A nanobody against the ferredoxin subunit of a non-heme iron oxygenase

Let us begin with the surface our nanobody covers. The target is the ferredoxin subunit of a non-heme iron oxygenase, and the patch is mostly loops, with short stretches of strand, where hydrophobic side chains lie among polar and charged ones.

Here is the target: MQWHFVAILEDIEEDDVMRVNVENIPIAIYRLSEGCFATHDICTHAYACLSDGYIENDTVECPLHQGIFHIPTGRPVSGPVSEPLTTYPVKLEGGKVYVGLE

And here is the starting nanobody: ELQLVESGGGLVQAGGSLTVSCAASGFTGDFLLSGWSRQAPGKERELVAGIDSNGNTKYADTVKGRFTISRDNAKNTLYLQMNSLKPEDTAMYYCARMDWNSVNNKIETYWGQGTQVTVSG

A model of the two together, with the target as the first chain:
């Protein structure tokens, strides 16, 4: 497990998402009331980025076809999506957000 | 600016085969993913197949085992081989490409104009 610094926590608004590049992987970083989470940024159903989508509680809605994923697990919740998103471990240290890659 | 041009669509009998292609030209960012979507009349555009920069492929359940996506990097051309075609495969097929723009750190999605595939039964 290698930890990559990706963002300052204060730069992500609550209930919002930020896109980061980690080793040429587009990753969405979510700041939710229950913590920070990370998924692959590209929707599994459509050619669209989840960081351009809509957050509601612990879900994100893809902006193109309204597929909904559970952010902490990447699992599809509703809409046309059936394949889960890849998720990545996140840790917070001193106001900094880190993402774990293998 | 990147342009995507699809070709190879047409009318085909059920059970038949067809290859559609997508040629990319112009300035591009760092390649992330390309693929095919389709849109039948009155329906939303749906992903059909995708291929990433490492060659990993993904298919919609409705086409698995029948369709094969491939990419010729030297020609900057994407292909979709469609076998065992069914009337429900009738749609406008659109090429899509997602690039990482390293200048502004944005992911940009480009679409072609589409090529019609009609499967008569």
């Amino acid at each position: 497990m290698q930890w990559h610094f990706v963002a300052i926590l204060e730069d992500i608004e609550e209930d919002d998402v930020m896109r980061v590049n980690v080793e040429n992987i587009p990753i969405a970083i979510y700041r939710l009331s229950e913590g920070c989470f990370a998924t692959h940024d590209i929707c599994t159903h459509a050619y669209a980025c989840l960081s351009d989508g809509y957050i509601e509680n612990d879900t994100v809605e893809c902006p193109l076809h309204q597929g909904i994923f559970h952010i902490p697990t990447g699992r599809p919740v509703s809409g046309p999506v059936s394949e889960p998103l890849t998720t990545y471990p996140v840790k917070l240290e001193g106001g900094k957000v880190y993402v774990g890659l293998e | 600016e990147l342009q995507l041009v699809e070709s190879g669509g047409g009318l085909v009998q059920a059970g038949g085969s067809l290859t559609v292609s997508c040629a990319a030209s112009g300035f591009t960012g760092d390649f992330l993913l390309s693929g095919w979507s389709r849109q039948a009349p009155g329906k939303e555009r749906e992903l059909v197949a995708g291929i990433d920069s490492n060659g990993n492929t993904k298919y919609a359940d409705t086409v698995k085992g029948r369709f094969t996506i491939s990419r010729d990097n030297a020609k900057n051309t994407l292909y979709l081989q469609m076998n065992s075609l069914k009337p429900e495969d009738t749609a406008m097929y659109y090429c899509a490409r997602m690039d990482w723009n390293s200048v502004n750190n944005k992911i940009e999605t480009y679409w072609g104009q589409g090529t019609q595939v009609t499967v008569s039964g």

Every structure and every verdict on binding comes from computation, not measurement. Numbering runs sequentially along each chain, without an antibody scheme. Each step changes the nanobody and is compared with the best design so far, which we call the parent sequence.

Step 1. We start in CDR3 with M98→W + I107→Q. M98 rests against target I42 and Y47, and I107 against target R19, P26 and C49. The variant is predicted to bind more weakly and has no reliable pose. Tryptophan may crowd the site, or glutamine may give up a hydrophobic contact.

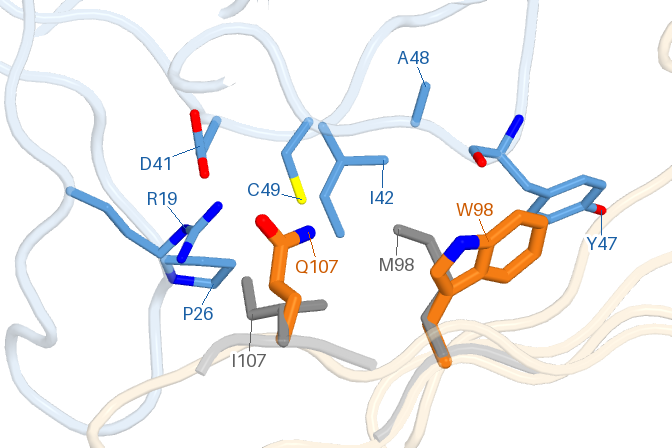
I107→Q and M98→W are laid onto the parent pose near target R19, P26, I42 and Y47, with old side chains gray, new ones orange and target residues blue. Throughout, dashed lines are the polar contacts of just the one model drawn; the text follows the consensus of the predictions, so the two can differ.

Step 2. Next comes K58→A + N105→T + I107→L. K58, in CDR2, lies against target T44. In CDR3, N105 grazes target R19, while I107 meets target R19, P26 and C49. The predicted effect is negative. With the complex left uncertain, we cannot say which change is responsible.

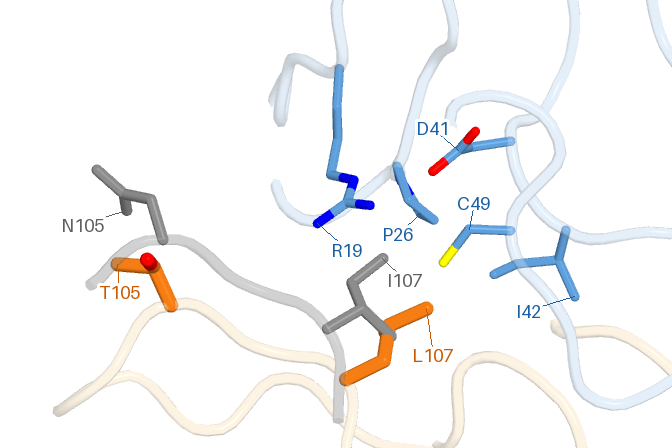
I107→L and N105→T appear with target R19, P26, I42 and C49.

Step 3. Now consider A96→K, at the base of CDR3, where alanine sits against target Y47. It underperforms in silico, and no dependable pose emerges. A long, charged side chain probably fits poorly where a methyl group meets an aromatic ring.

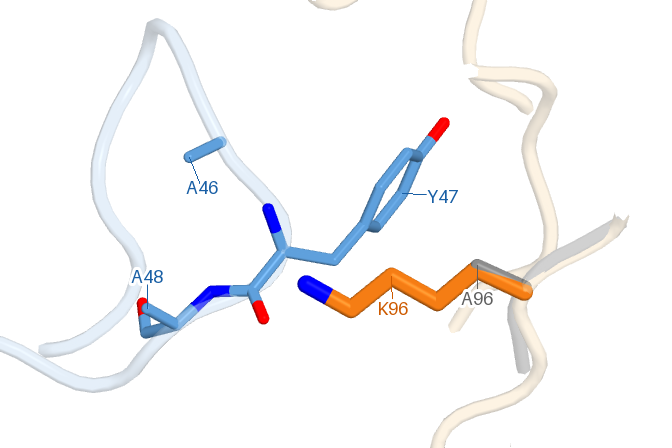
A96→K is laid onto the parent pose beside target A46, Y47 and A48.

Step 4. N105→Q adds one methylene to the CDR3 amide that grazes target R19. Predicted binding is weaker. The placement becomes uncertain, and so faint an original contact does not explain why.

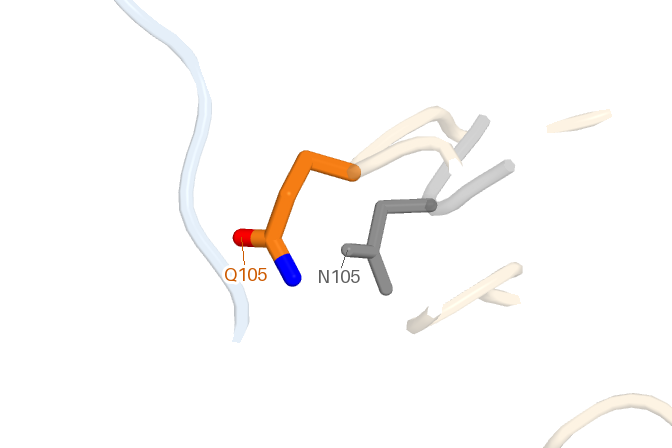
N105→Q is shown with no target residue close enough to draw.

Step 5. We try G35→D + W100→Y + N105→D. G35, in CDR1, just reaches target Y47. In CDR3, W100 spreads over target R19, V20, N21 and P26, and N105 skims that same R19. This combination underperforms in silico, without a trustworthy pose. A smaller ring might cover less surface, and a carboxylate beside target Y47 might be costly to bury.

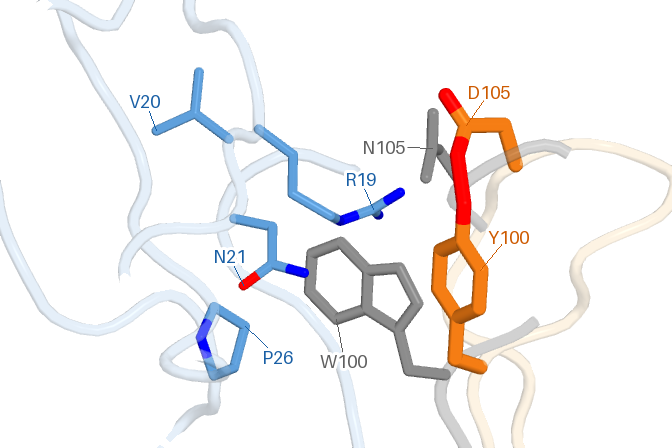
W100→Y and N105→D are laid onto the parent pose near target R19, V20, N21 and P26.

Step 6. Here we have three valines, L32→V + K58→V + T109→V. L32 in CDR1 leans on target P26, K58 meets target T44, and T109 in CDR3 brushes target Y47. The predicted effect is negative. The model settles on no clear arrangement, though valine may be too short to replace the leucine or lysine.

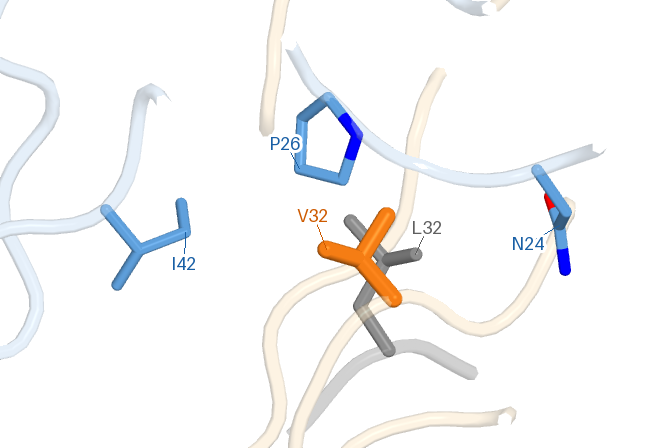
L32→V appears with target N24, P26 and I42.

Step 7. K58→F replaces the lysine against target T44 with an aromatic ring. This nanobody is expected to bind more weakly. Its contacts cannot be assigned with confidence, but the polar surroundings may prefer a flexible, charged side chain.

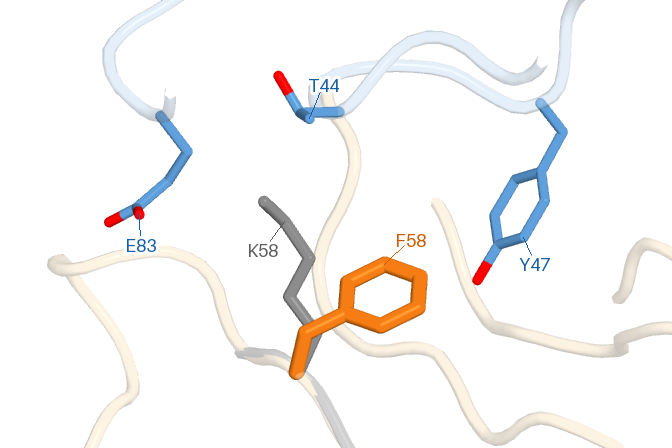
K58→F is laid onto the parent pose near target T44, Y47 and E83.

Step 8. Still on the starting sequence, we make K106→Q, where a CDR3 lysine lightly touches target R19. The variant is predicted to bind far more tightly and becomes the parent sequence. Q106 hydrogen-bonds to target R19, so a likely repulsion between positive charges gives way to a compatible pairing. In the framework, E44 gains a hydrogen bond to target H65, and K64 a salt bridge to target E83.

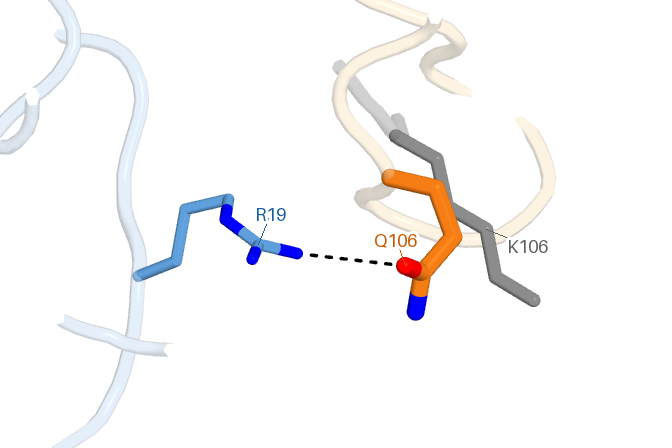
K106→Q appears beside target R19.

Step 9. We move to N56→R + Q106→K + T109→L. Q106 holds target R19, while N56 in CDR2 and T109 have no lasting target contact. The predicted effect is strongly negative. R56 skims target I25, L109 meets target Y47, and nanobody S53 and N105 gain hydrogen bonds, but K106 only grazes target R19. Given step 8, the returning lysine is the likeliest cause. We keep Q106.

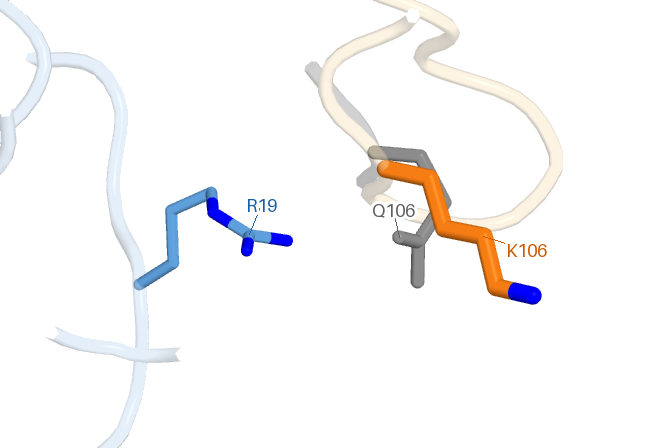
Q106→K appears beside target R19.

Step 10. Take S34→Y + G50→N + K58→R. S34 in CDR1 and G50 in CDR2 both brush target Y47, and K58 now has no steady partner. The trio outperforms in silico and is carried forward. N50 rests on target Y47, Y34 makes no persistent contact, and R58 just reaches target T44, E83 and P84. Nanobody S37 gains contact with target Y47 as L33 loses it, and S53 hydrogen-bonds to target N24. These new contacts may help, but we cannot credit any single change.

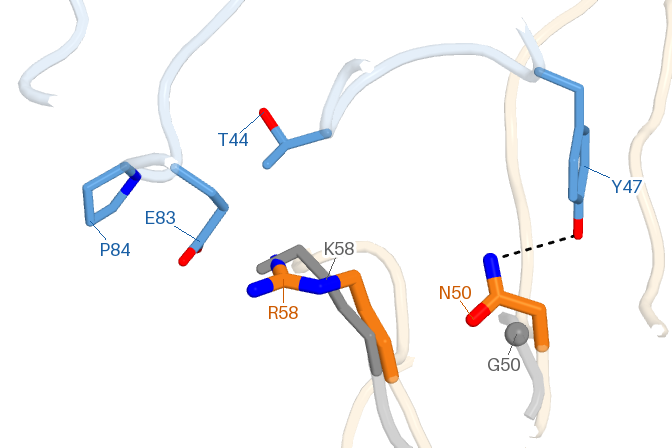
K58→R and G50→N appear with target T44, Y47, E83 and P84.

Step 11. In CDR1 we make L33→F + G35→T. L33 lies on target I42, and G35 skims target Y47. Predicted binding is much weaker. F33 spreads over target P26, H40 and I42, T35 finds no steady partner, and nanobody F31 and D61 gain hydrogen bonds. However, target Y47 loses its hydrogen bonds to the backbone of nanobody W36 and A49, along with its packing against L47. The added bulk plausibly unseats that tyrosine.

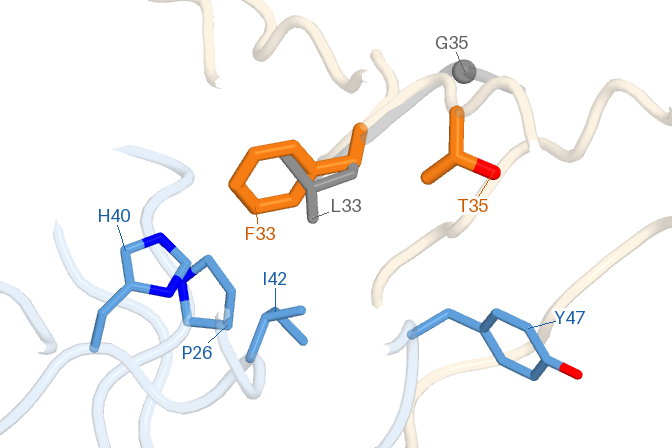
L33→F and G35→T appear with target P26, H40, I42 and Y47.

Step 12. N54→Y changes a CDR2 residue in faint contact with target E23. The predicted effect is positive, and Y54 joins the parent sequence. It hydrogen-bonds to the backbone of target E23 and lies against target I25, while nanobody F31 gains a backbone hydrogen bond to target N24. Tyrosine seems to suit this spot by offering both a ring and a hydroxyl.

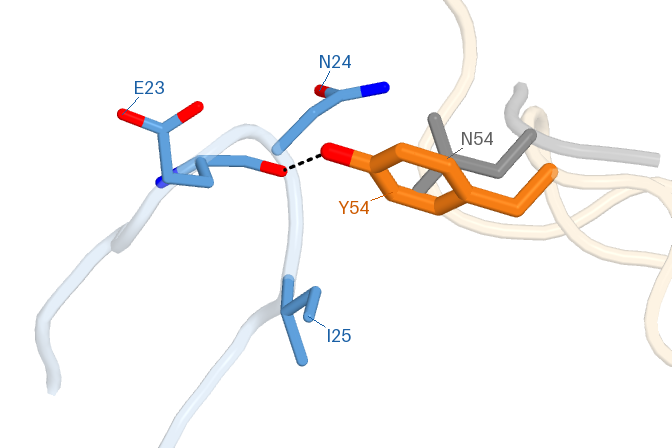
N54→Y appears with target E23, N24 and I25.

Step 13. Next is N50→G + R58→F + W100→Y. N50 contacts target Y47, R58 now rests on target T44, and W100 covers target R19, V20 and N21. The variant underperforms badly in silico and cannot be placed reliably. Phenylalanine at 58 is a suspect after step 7, although the smaller ring at 100 may contribute.

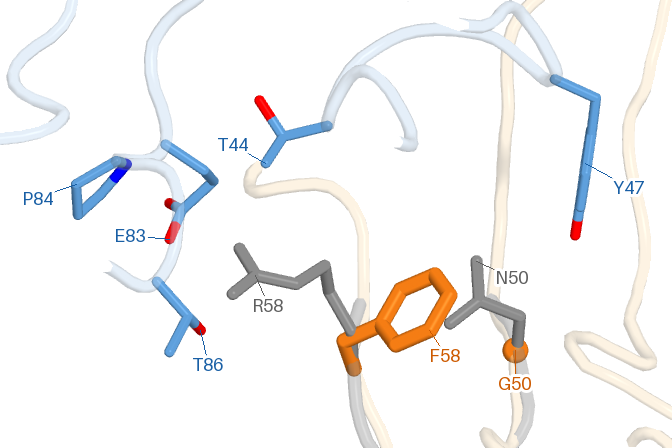
R58→F and N50→G are laid onto the parent pose near target T44, Y47, E83 and P84.

Step 14. With R58→H + M98→D, we alter the arginine against target T44 and the methionine against target I42 and Y47. This design is predicted to bind far more weakly. There is no convincing pose to inspect, but aspartate would put charge into a hydrophobic contact, and histidine lacks arginine's reach.

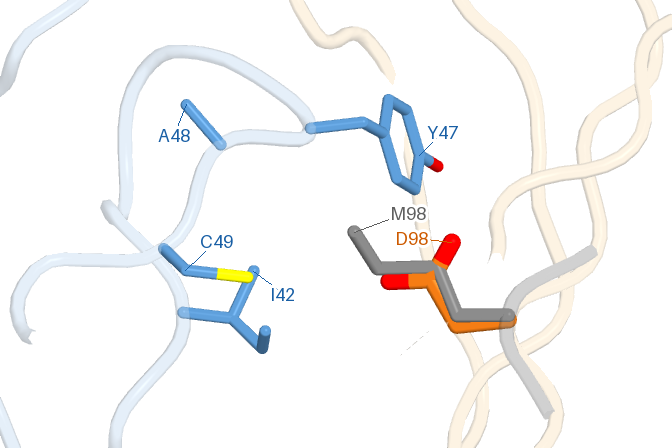
M98→D is laid onto the parent pose near target I42, Y47, A48 and C49.

Step 15. Y34→S + N50→G restores two starting residues. Y34 has no steady target contact, while N50 rests on target Y47. The pair outperforms the parent sequence in silico and is kept. S34 and G50 only brush the tyrosine, and nanobody S37 lets go of it, but L33 regains it and the G35 backbone hydrogen-bonds to it. R58 also gains a hydrogen bond to target H40. Small residues may let the tyrosine settle better, which suggests that arginine is the useful part of step 10.

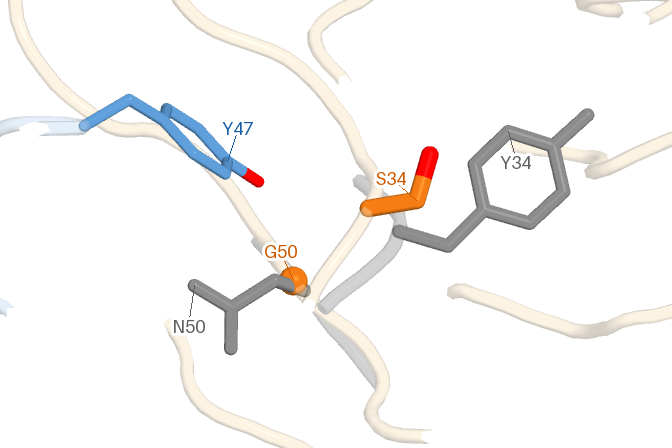
N50→G and Y34→S appear with target Y47.

Step 16. W100→S puts a small polar residue where tryptophan covers target R19, V20 and N21. The predicted effect is negative. Serine keeps only a glancing contact with target N21, so the ring's broad surface probably matters.

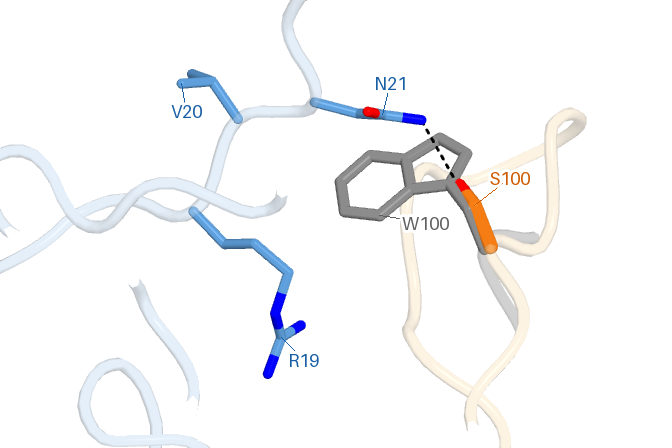
W100→S appears with target R19, V20 and N21.

Step 17. R58→Y replaces an arginine that now hydrogen-bonds to target H40 and to the backbone of target I42 and C43. The variant is predicted to bind much more weakly. Y58 makes no lasting target contact, presumably because one hydroxyl on a rigid ring cannot replace arginine's several hydrogen-bond donors.

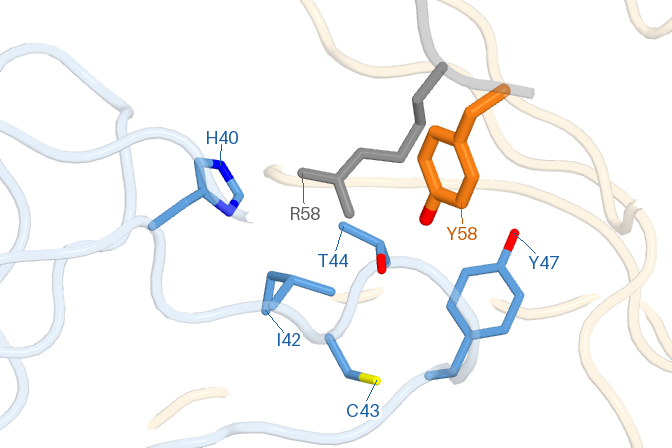
R58→Y appears with target H40, I42, C43, T44 and Y47.

The best design, then, comes from step 15. It carries N54→Y + K58→R + K106→Q, has a confidently modelled interface, and is predicted to bind far more tightly than the start.

Here is its sequence: ELQLVESGGGLVQAGGSLTVSCAASGFTGDFLLSGWSRQAPGKERELVAGIDSYGNTRYADTVKGRFTISRDNAKNTLYLQMNSLKPEDTAMYYCARMDWNSVNNQIETYWGQGTQVTVSG

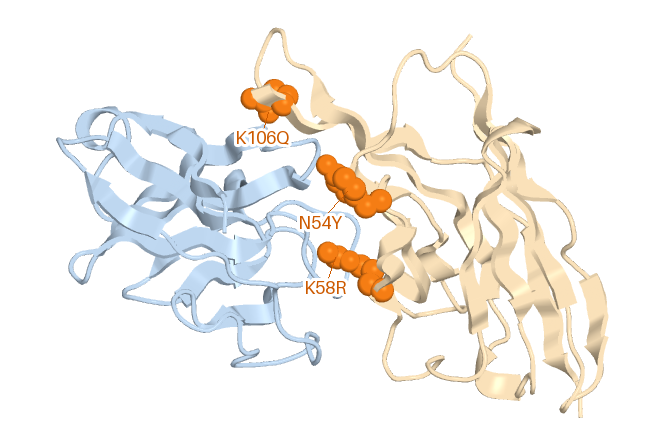
The final complex shows the target in pale blue and the nanobody in pale orange, with side chains that differ from the start as orange spheres.

So what does this target want? The predictions favor a close fit around target Y47, with hydrophobic contacts from nanobody L33, L47, A96, M98 and W111, and backbone hydrogen bonds from G35, W36 and A49. Small residues at 34, 35, 50 and 96 appear to leave the room it needs. The framework contributes further, with E44 and R45 at target H65, and K64 at target E83.

Around that core, the predictions favor tyrosine at 54 for target E23 and I25, and arginine at 58 for target H40 and the nearby backbone. Facing target R19, they favor a broad tryptophan at 100 and a neutral hydrogen-bonding glutamine at 106, with hydrophobic I107 alongside. They argue against positive charge at 106, aromatic rings at 58, a small residue at 100, and added charge or bulk around target Y47.